Reshaping a nanobody against a glutaredoxin family protein

Our target is a glutaredoxin family protein from Actinomycetota: MSHRCGDRRRPAAFGNGQSEQGSPAPVSRGDVALSARVILIGKPGCHLCDVAREVVETVCAQTDNEWIELSLNDDPRLAARYADQVPVVLVDGAVHDVFRVNPQRLRAALA

Our starting binder is a nanobody, numbered sequentially along its chain: QVQLQESGGGLVQAGGSLRLSCAASERTYIINAMGWFRQAPGREREFLAQIAWGSGSTYYAESVKDRTTISRDNAKNTVYLEMNNLNADDTGIYFCAAGFEAGSTREEDYDYWGQGTQVTVSS

The predicted pose of the binder on its target:
């Protein structure tokens, strides 16, 4: 997660409460998360998640949409719900794709 | 910790309407949908309606969709349920619930639950 509108870096650095030592707070995570149309759920060390991230980043930039990334490591409820399904992409709160993200389908969902 | 508080229950006359409110103590990124369930005595909890926070899309159980409206006030972190033309079968405990995934109607997909508010419909 980055420090701006969308966080495209590995935001296992998400942290509103934030900072552990260098906990470089993402910009108000609450604010971005509440406005972002696209949520990517992943975990560290996940190759498919890295691939999905590139697709989400590219499509969201092309369509001028905000997005955030959440990690299973940051929330036990995400881990319980999605552990066998990451990466998961949600659009407007509903599951859009799991495992692999089709750029054309994502672009169409954001149109 | 997110807490959900229902209000607006009580005794209503058959043919009348109810309007329930559910306030969330805070808004957080892990709540993308809020909805309502109900439970009559001796029965399983039944989905009634859901509204997605991001899109505002609404989903209704078929059995009540013709007389039910769910709405929200994002500034107050509150959702409302209005149901008209009540009858005795509408008696039960009404629960507010919140979850991460919009579009799901299964109770196991909701992570936060209120304590419930009793609605009793009299003839």
């Amino acid at each position: 997660m980055s420090h701006r509108c969308g966080d495209r870096r590995r935001p296992a650095a998400f942290g509103n409460g934030q900072s552990e030592q260098g906990s470089p707070a993402p910009v108000s995570r609450g604010d971005v998360a509440l406005s972002a149309r696209v949520i990517l759920i992943g975990k560290p060390g996940c190759h498919l998640c890295d691939v999905a991230r590139e697709v989400v980043e590219t499509v969201c930039a092309q369509t001028d949409n905000e997005w955030i990334e959440l990690s299973l490591n940051d929330d036990p409820r995400l881990a319980a719900r999605y552990a066998d399904q990451v990466p998961v992409v949600l659009v407007d709160g509903a599951v859009h794709d799991v495992f692999r993200v089709n750029p054309q389908r994502l672009r169409a969902a954001l149109a | 910790q997110v807490q959900l508080q229902e209000s607006g229950g009580g005794l209503v006359q058959a043919g009348g309407s109810l309007r329930l409110s559910c306030a969330a103590s805070e808004r957080t990124y892990i709540i993308n949908a809020m909805g309502w369930f109900r439970q009559a005595p001796g029965r399983e909890r039944e989905f009634l309606a859901q509204i997605a926070w991001g899109s505002g899309s609404t989903y209704y159980a078929e059995s009540v969709k013709d007389r039910t409206t769910i709405s929200r006030d994002n500034a107050k972190n509150t959702v409302y349920l209005e149901m008209n033309n009540l009858n005795a079968d509408d008696t039960g405990i009404y629960f507010c619930a919140a979850g991460f995934e919009a579009g799901s109607t299964r109770e196991e997909d909701y992570d936060y639950w209120g304590q419930g508010t009793q609605v009793t419909v009299s003839s």

The target site combines a hydrophobic patch (Ile39, Leu70, Leu78, Tyr82, Leu90), charged helical residues (Arg77, Arg81) and a loop around Gly93. From the binder's CDR3, Phe100 sits on the patch, Glu101 hydrogen-bonds to Tyr82, and Ala102 pairs its backbone with Gly93. CDR1 reaches Ala33 and Leu34.

Every structure and outcome here is a computed prediction, not an experimental measurement. Each round alters the best design so far, which we call the template. Substituted residues are always the binder's, and the partners they contact are the target's.

Round 1. Here is the call for Phe100→Tyr with Ala102→Ile: predicted binding is down. The variant has no reliable pose. Tyrosine may bring an unwelcome hydroxyl to the hydrophobic patch, or isoleucine may crowd Gly93, but we cannot separate the two.

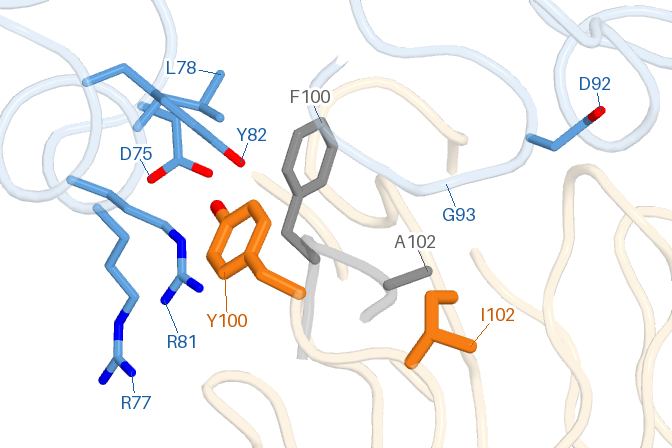
Phe100→Tyr and Ala102→Ile near target Arg81, Tyr82 and Gly93, with old side chains gray, new ones orange and target residues blue. Here and below, any dashes link polar atoms that lie close in one sampled model; the text counts only contacts that most of the models share.

Round 2. With Arg27→Lys and Phe100→Val, modelled binding weakens. Again we get no trustworthy pose. Lysine keeps the charge of the arginine that lay against Leu34, while valine probably covers less of the patch than a ring does.

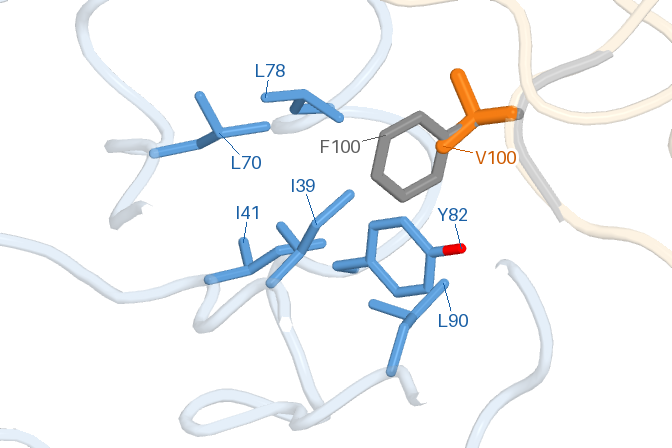
Phe100→Val, laid onto the earlier pose, among target Ile39, Leu70, Leu78 and Tyr82.

Round 3. Where Asn32→Ser is made, predicted affinity climbs sharply. Asparagine rested on Gly93; serine only grazes it, along with Ile39 and Leu90. The binder shifts, settling its Ile30 against Leu70 and Asp75 and its Phe100 against Arg77, while giving up contacts with Leu34, Asp92 and Ile39. The smaller side chain seems to allow better seating. This becomes the template.

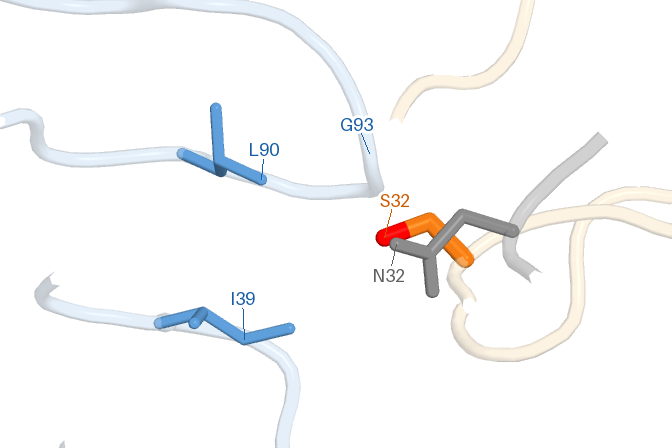
Asn32→Ser beside target Ile39, Leu90 and Gly93.

Round 4. For Ser55→Gly with Ala102→Val, the predicted effect on binding is strongly unfavorable. No pose is dependable. Ser55, in CDR2, had no steady partner, and valine could in principle keep the backbone bond to Gly93, so the contacts leave this unexplained.

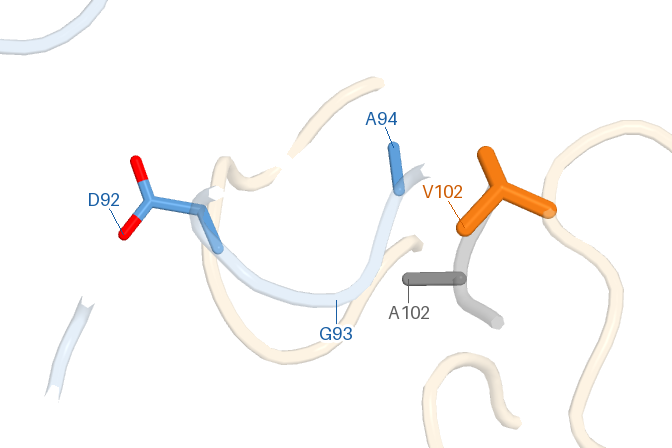
Ala102→Val beside target Asp92, Gly93 and Ala94.

Round 5. The call for Gly54→Ile with Glu101→Leu: computed binding is far down. The placement is uncertain. Isoleucine adds bulk near Leu34, and leucine can replace neither glutamate's salt bridge with Arg81 nor its hydrogen bond to Tyr82, a plausible cost.

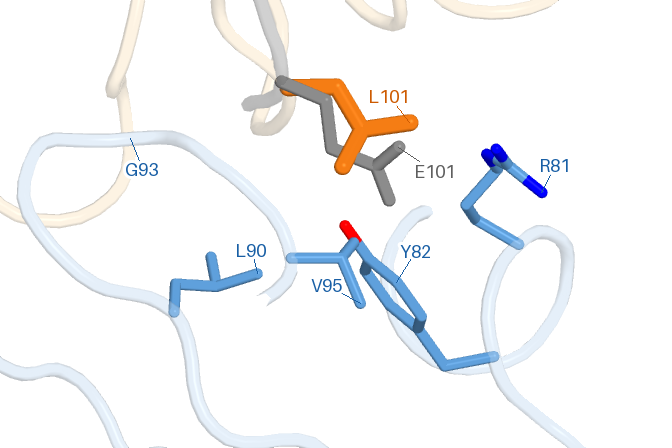
Glu101→Leu near target Arg81, Tyr82 and Val95.

Round 6. With Ser32→Asp and Phe100→Met, predicted binding weakens greatly. The binder adopts a different pose, with Asp32 against Arg81. Met100 touches Arg77 and bonds to Arg81 through its backbone, but lacks the ring's packing on Leu78 and Tyr82. Either substitution could be responsible.

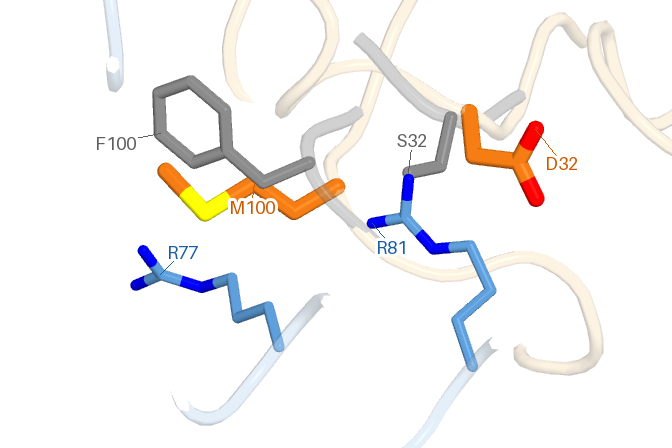
Phe100→Met and Ser32→Asp near target Arg77 and Arg81, with the old binder laid onto the new pose.

Round 7. Where Ser32→Pro is made, modelled affinity falls steeply. No convincing pose emerges. Proline is compact, but it restricts the backbone and removes an amide hydrogen, which may distort CDR1.

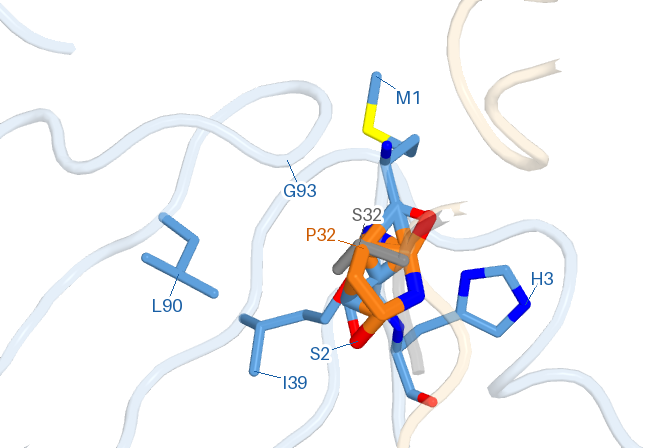
Ser32→Pro with target Ile39, Leu90 and Gly93.

Round 8. For Arg27→Leu with Tyr112→Arg, the expected effect on binding is very unfavorable. We cannot place this variant with confidence. Arg27 only brushed Asp74, whereas Tyr112, in CDR3, hydrogen-bonded to Asp75 and lay against Arg77. An arginine there might be repelled by Arg77.

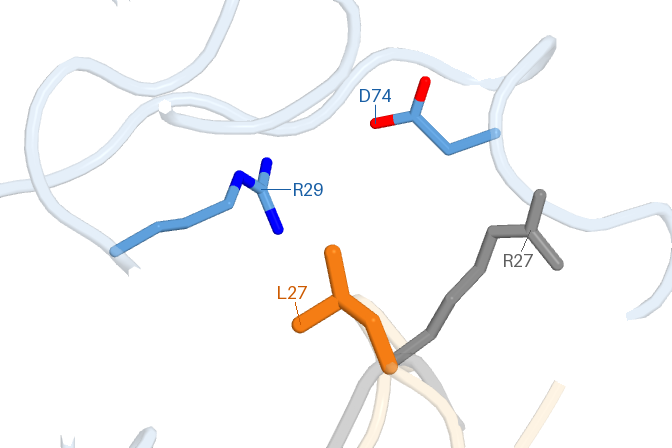
Arg27→Leu, laid onto the earlier pose, near target Arg29 and Asp74.

Round 9. Here is the call for Ser32→Gln with Asp109→Glu: predicted binding is down a long way. Glu109 forms a salt bridge with Arg81, which aspartate hardly reached, but Gln32 presses on Gly93 and the pose shifts. Bulk at 32 may outweigh the new charge pair.

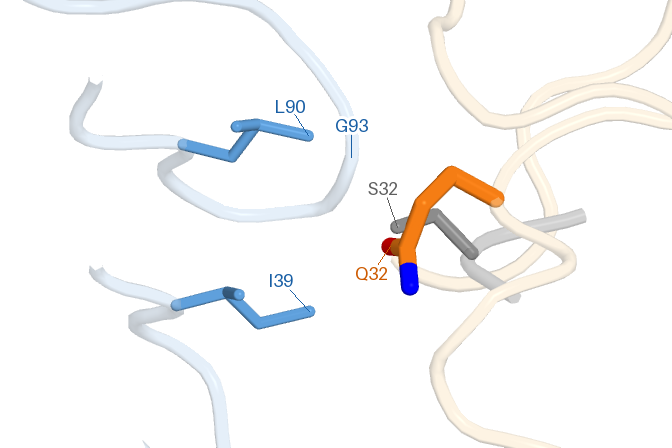
Ser32→Gln beside target Ile39, Leu90 and Gly93.

Round 10. With Gly54→Arg and Ser55→Gly, computed binding improves. Gly54 scarcely met Leu34; arginine packs on Leu34 and Ile39 and hydrogen-bonds to the backbone of Ala33 and Ala36. A long chain with a donor tip appears to suit this spot. Position 55 still has no steady partner, though glycine may help the loop bend. Both go into the template.

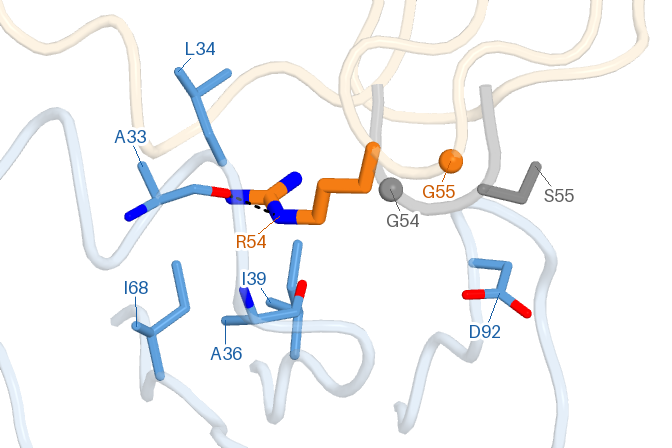
Gly54→Arg and Ser55→Gly near target Ala33, Leu34, Ala36 and Ile39.

Round 11. Where Tyr29→Phe and Ala102→Asp are made, predicted affinity slips. The CDR1 ring keeps Leu70 but trades the target's Arg29 for Ala33, and Asp102 keeps the backbone bond to Gly93. Despite gains elsewhere, the binder's Arg27 loses a hydrogen bond to Asp74, Arg54 leaves Ile39, and Glu101 loses its salt bridge. The cost may be indirect.

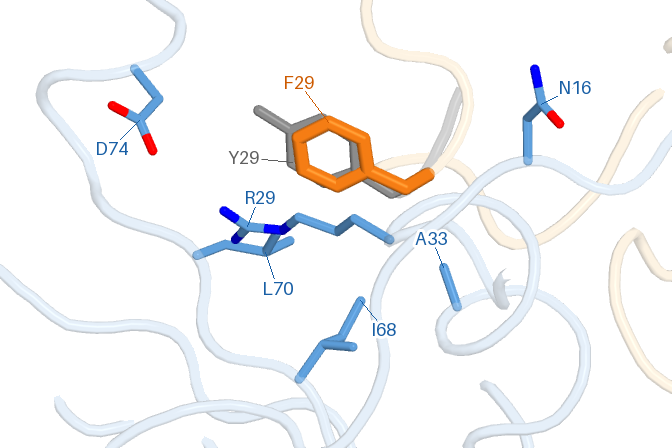
Tyr29→Phe near target Arg29, Ala33 and Leu70.

Round 12. For Ser32→Glu, the modelled effect on binding is strongly unfavorable. Glutamate packs against Ile39, Leu90 and Gly93, which serine only skimmed, and the binder's Asp109 loses a backbone bond to Arg81. The fuller packing probably comes at the price of burying a charge against hydrophobic side chains.

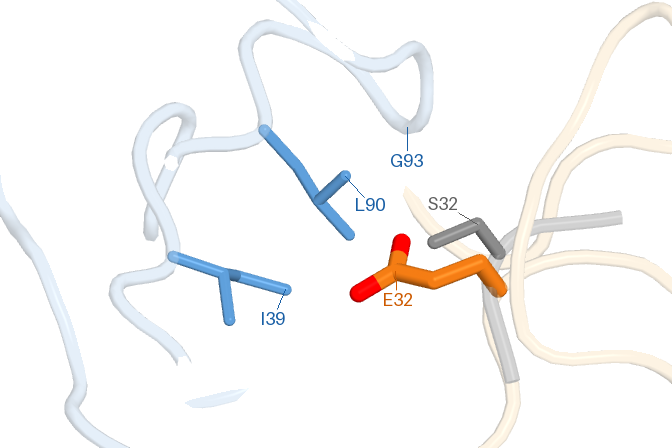
Ser32→Glu beside target Ile39, Leu90 and Gly93.

Round 13. The call for Ser32→Asn with Asp109→Lys: expected binding is down. Asparagine returns to Gly93, reversing round 3. Lysine puts a positive charge beside Arg81, and Glu101 loses its bridge to that arginine. Both substitutions plausibly contribute.

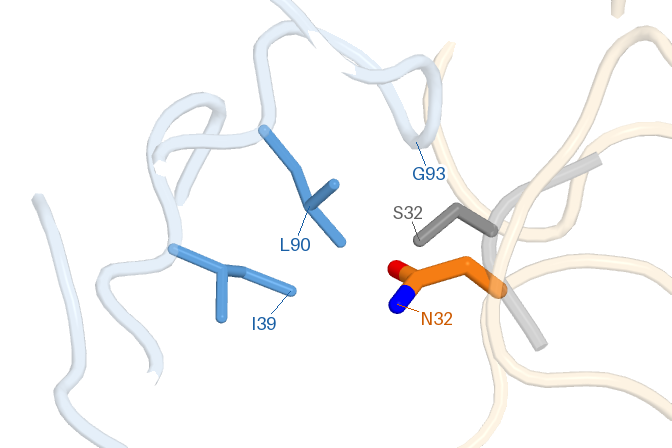
Ser32→Asn beside target Ile39, Leu90 and Gly93.

Round 14. With Glu101→Phe and Tyr112→Thr, predicted binding weakens severely. There is no reliable pose. Phenylalanine cannot make glutamate's polar bonds to Arg81 and Tyr82, and threonine is probably too short to span Asp75 and Arg77.

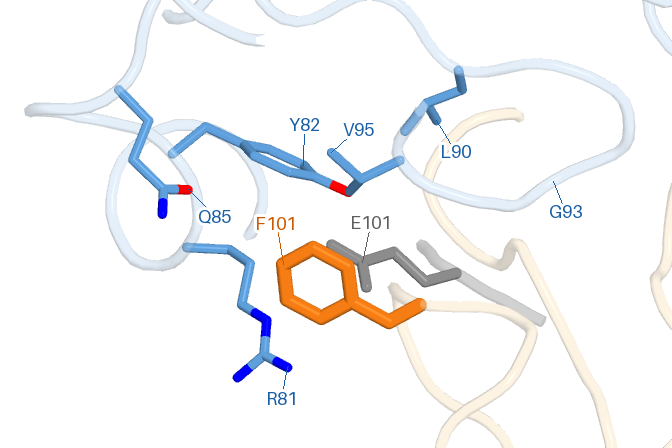
Glu101→Phe near target Arg81, Tyr82 and Val95.

Round 15. Where Arg54→Phe and Asp111→Glu are made, computed affinity drops sharply. Glu111 retains aspartate's backbone bond to Arg77 and salt bridge with Arg81. Phe54 moves to Ser35, Arg37 and Asp92, without arginine's hydrogen bonds, and the pose shifts, loosening CDR1 from Asp74 and Asp75. Position 54 looks the likelier cause.

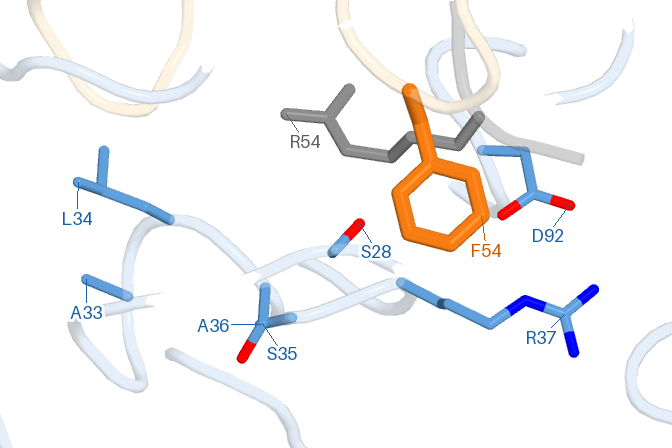
Arg54→Phe near target Ala33, Ser35, Ala36, Arg37 and Asp92.

Round 16. For Glu101→Trp with Asp109→Trp, the predicted effect on binding is very unfavorable. No pose is credible. Two acids near Arg81 become bulky rings, probably sacrificing both charge pairing and fit.

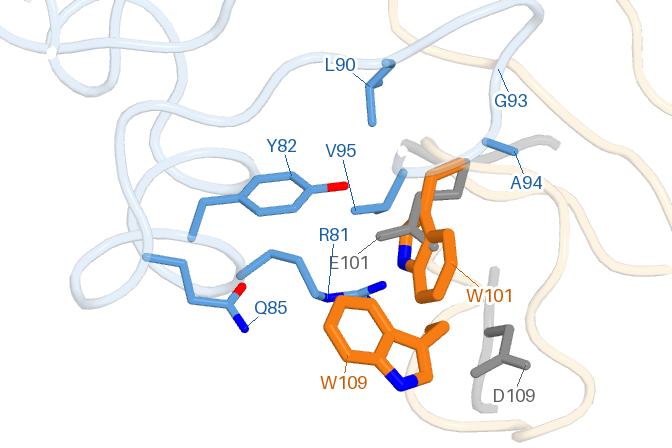
Glu101→Trp and Asp109→Trp near target Arg81, Tyr82 and Val95.

Round 17. Here is the call for Thr28→Val with Ala102→Val: predicted binding is up. Threonine, in CDR1, had no steady partner, while Val28 packs on Leu34. Val102 keeps the backbone bond to Gly93 and also reaches Ala94. This added hydrophobic contact seems to offset the loss of Glu101's salt bridge. Val102 and Gly55 also appeared together in round 4, so their effect apparently depends on the surrounding residues. Both new valines are kept.

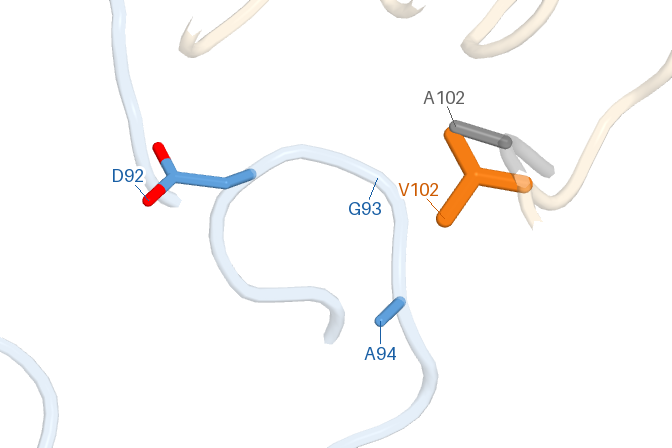
Ala102→Val beside target Asp92, Gly93 and Ala94.

That last template is our best design, with a confidently modelled interface and far better predicted binding than the start. It carries Thr28→Val, Asn32→Ser, Gly54→Arg, Ser55→Gly and Ala102→Val: QVQLQESGGGLVQAGGSLRLSCAASERVYIISAMGWFRQAPGREREFLAQIAWRGGSTYYAESVKDRTTISRDNAKNTVYLEMNNLNADDTGIYFCAAGFEVGSTREEDYDYWGQGTQVTVSS

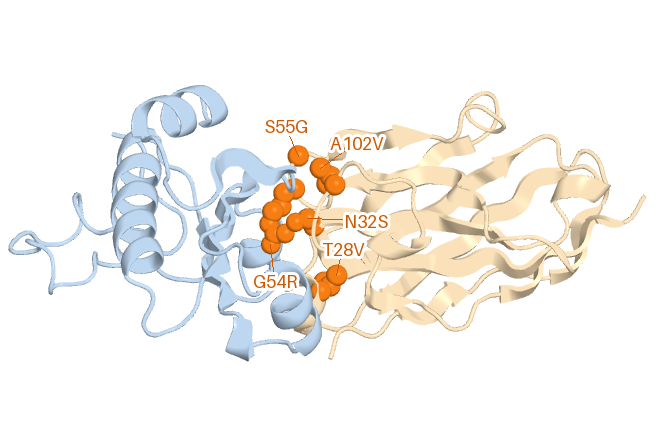
The final complex, with the target pale blue, the binder pale orange and side chains that differ from the start as orange spheres.

So what does this target want from a binder? In CDR1, the predictions favor serine at 32, small and uncharged, with hydrophobic packing from Val28, Tyr29 and Ile30 around the target's Leu34 and Leu70. In CDR2, they favor arginine at 54, donating hydrogen bonds to the target backbone, with glycine beside it.

In CDR3, they favor keeping Phe100 on Leu78 and Tyr82, Glu101 bonded to Tyr82, and Tyr112 across Asp75 and Arg77. A modest hydrophobic residue at 102 complements the backbone pairing with Gly93, and acids at 109 and 111 meet Arg81.

They disfavor larger residues, acids or proline at 32, hydrophobic replacements at 101, and positive charge beside Arg81. Only position 32 was ever changed alone, so the other preferences remain inferences from paired substitutions and modelled contacts.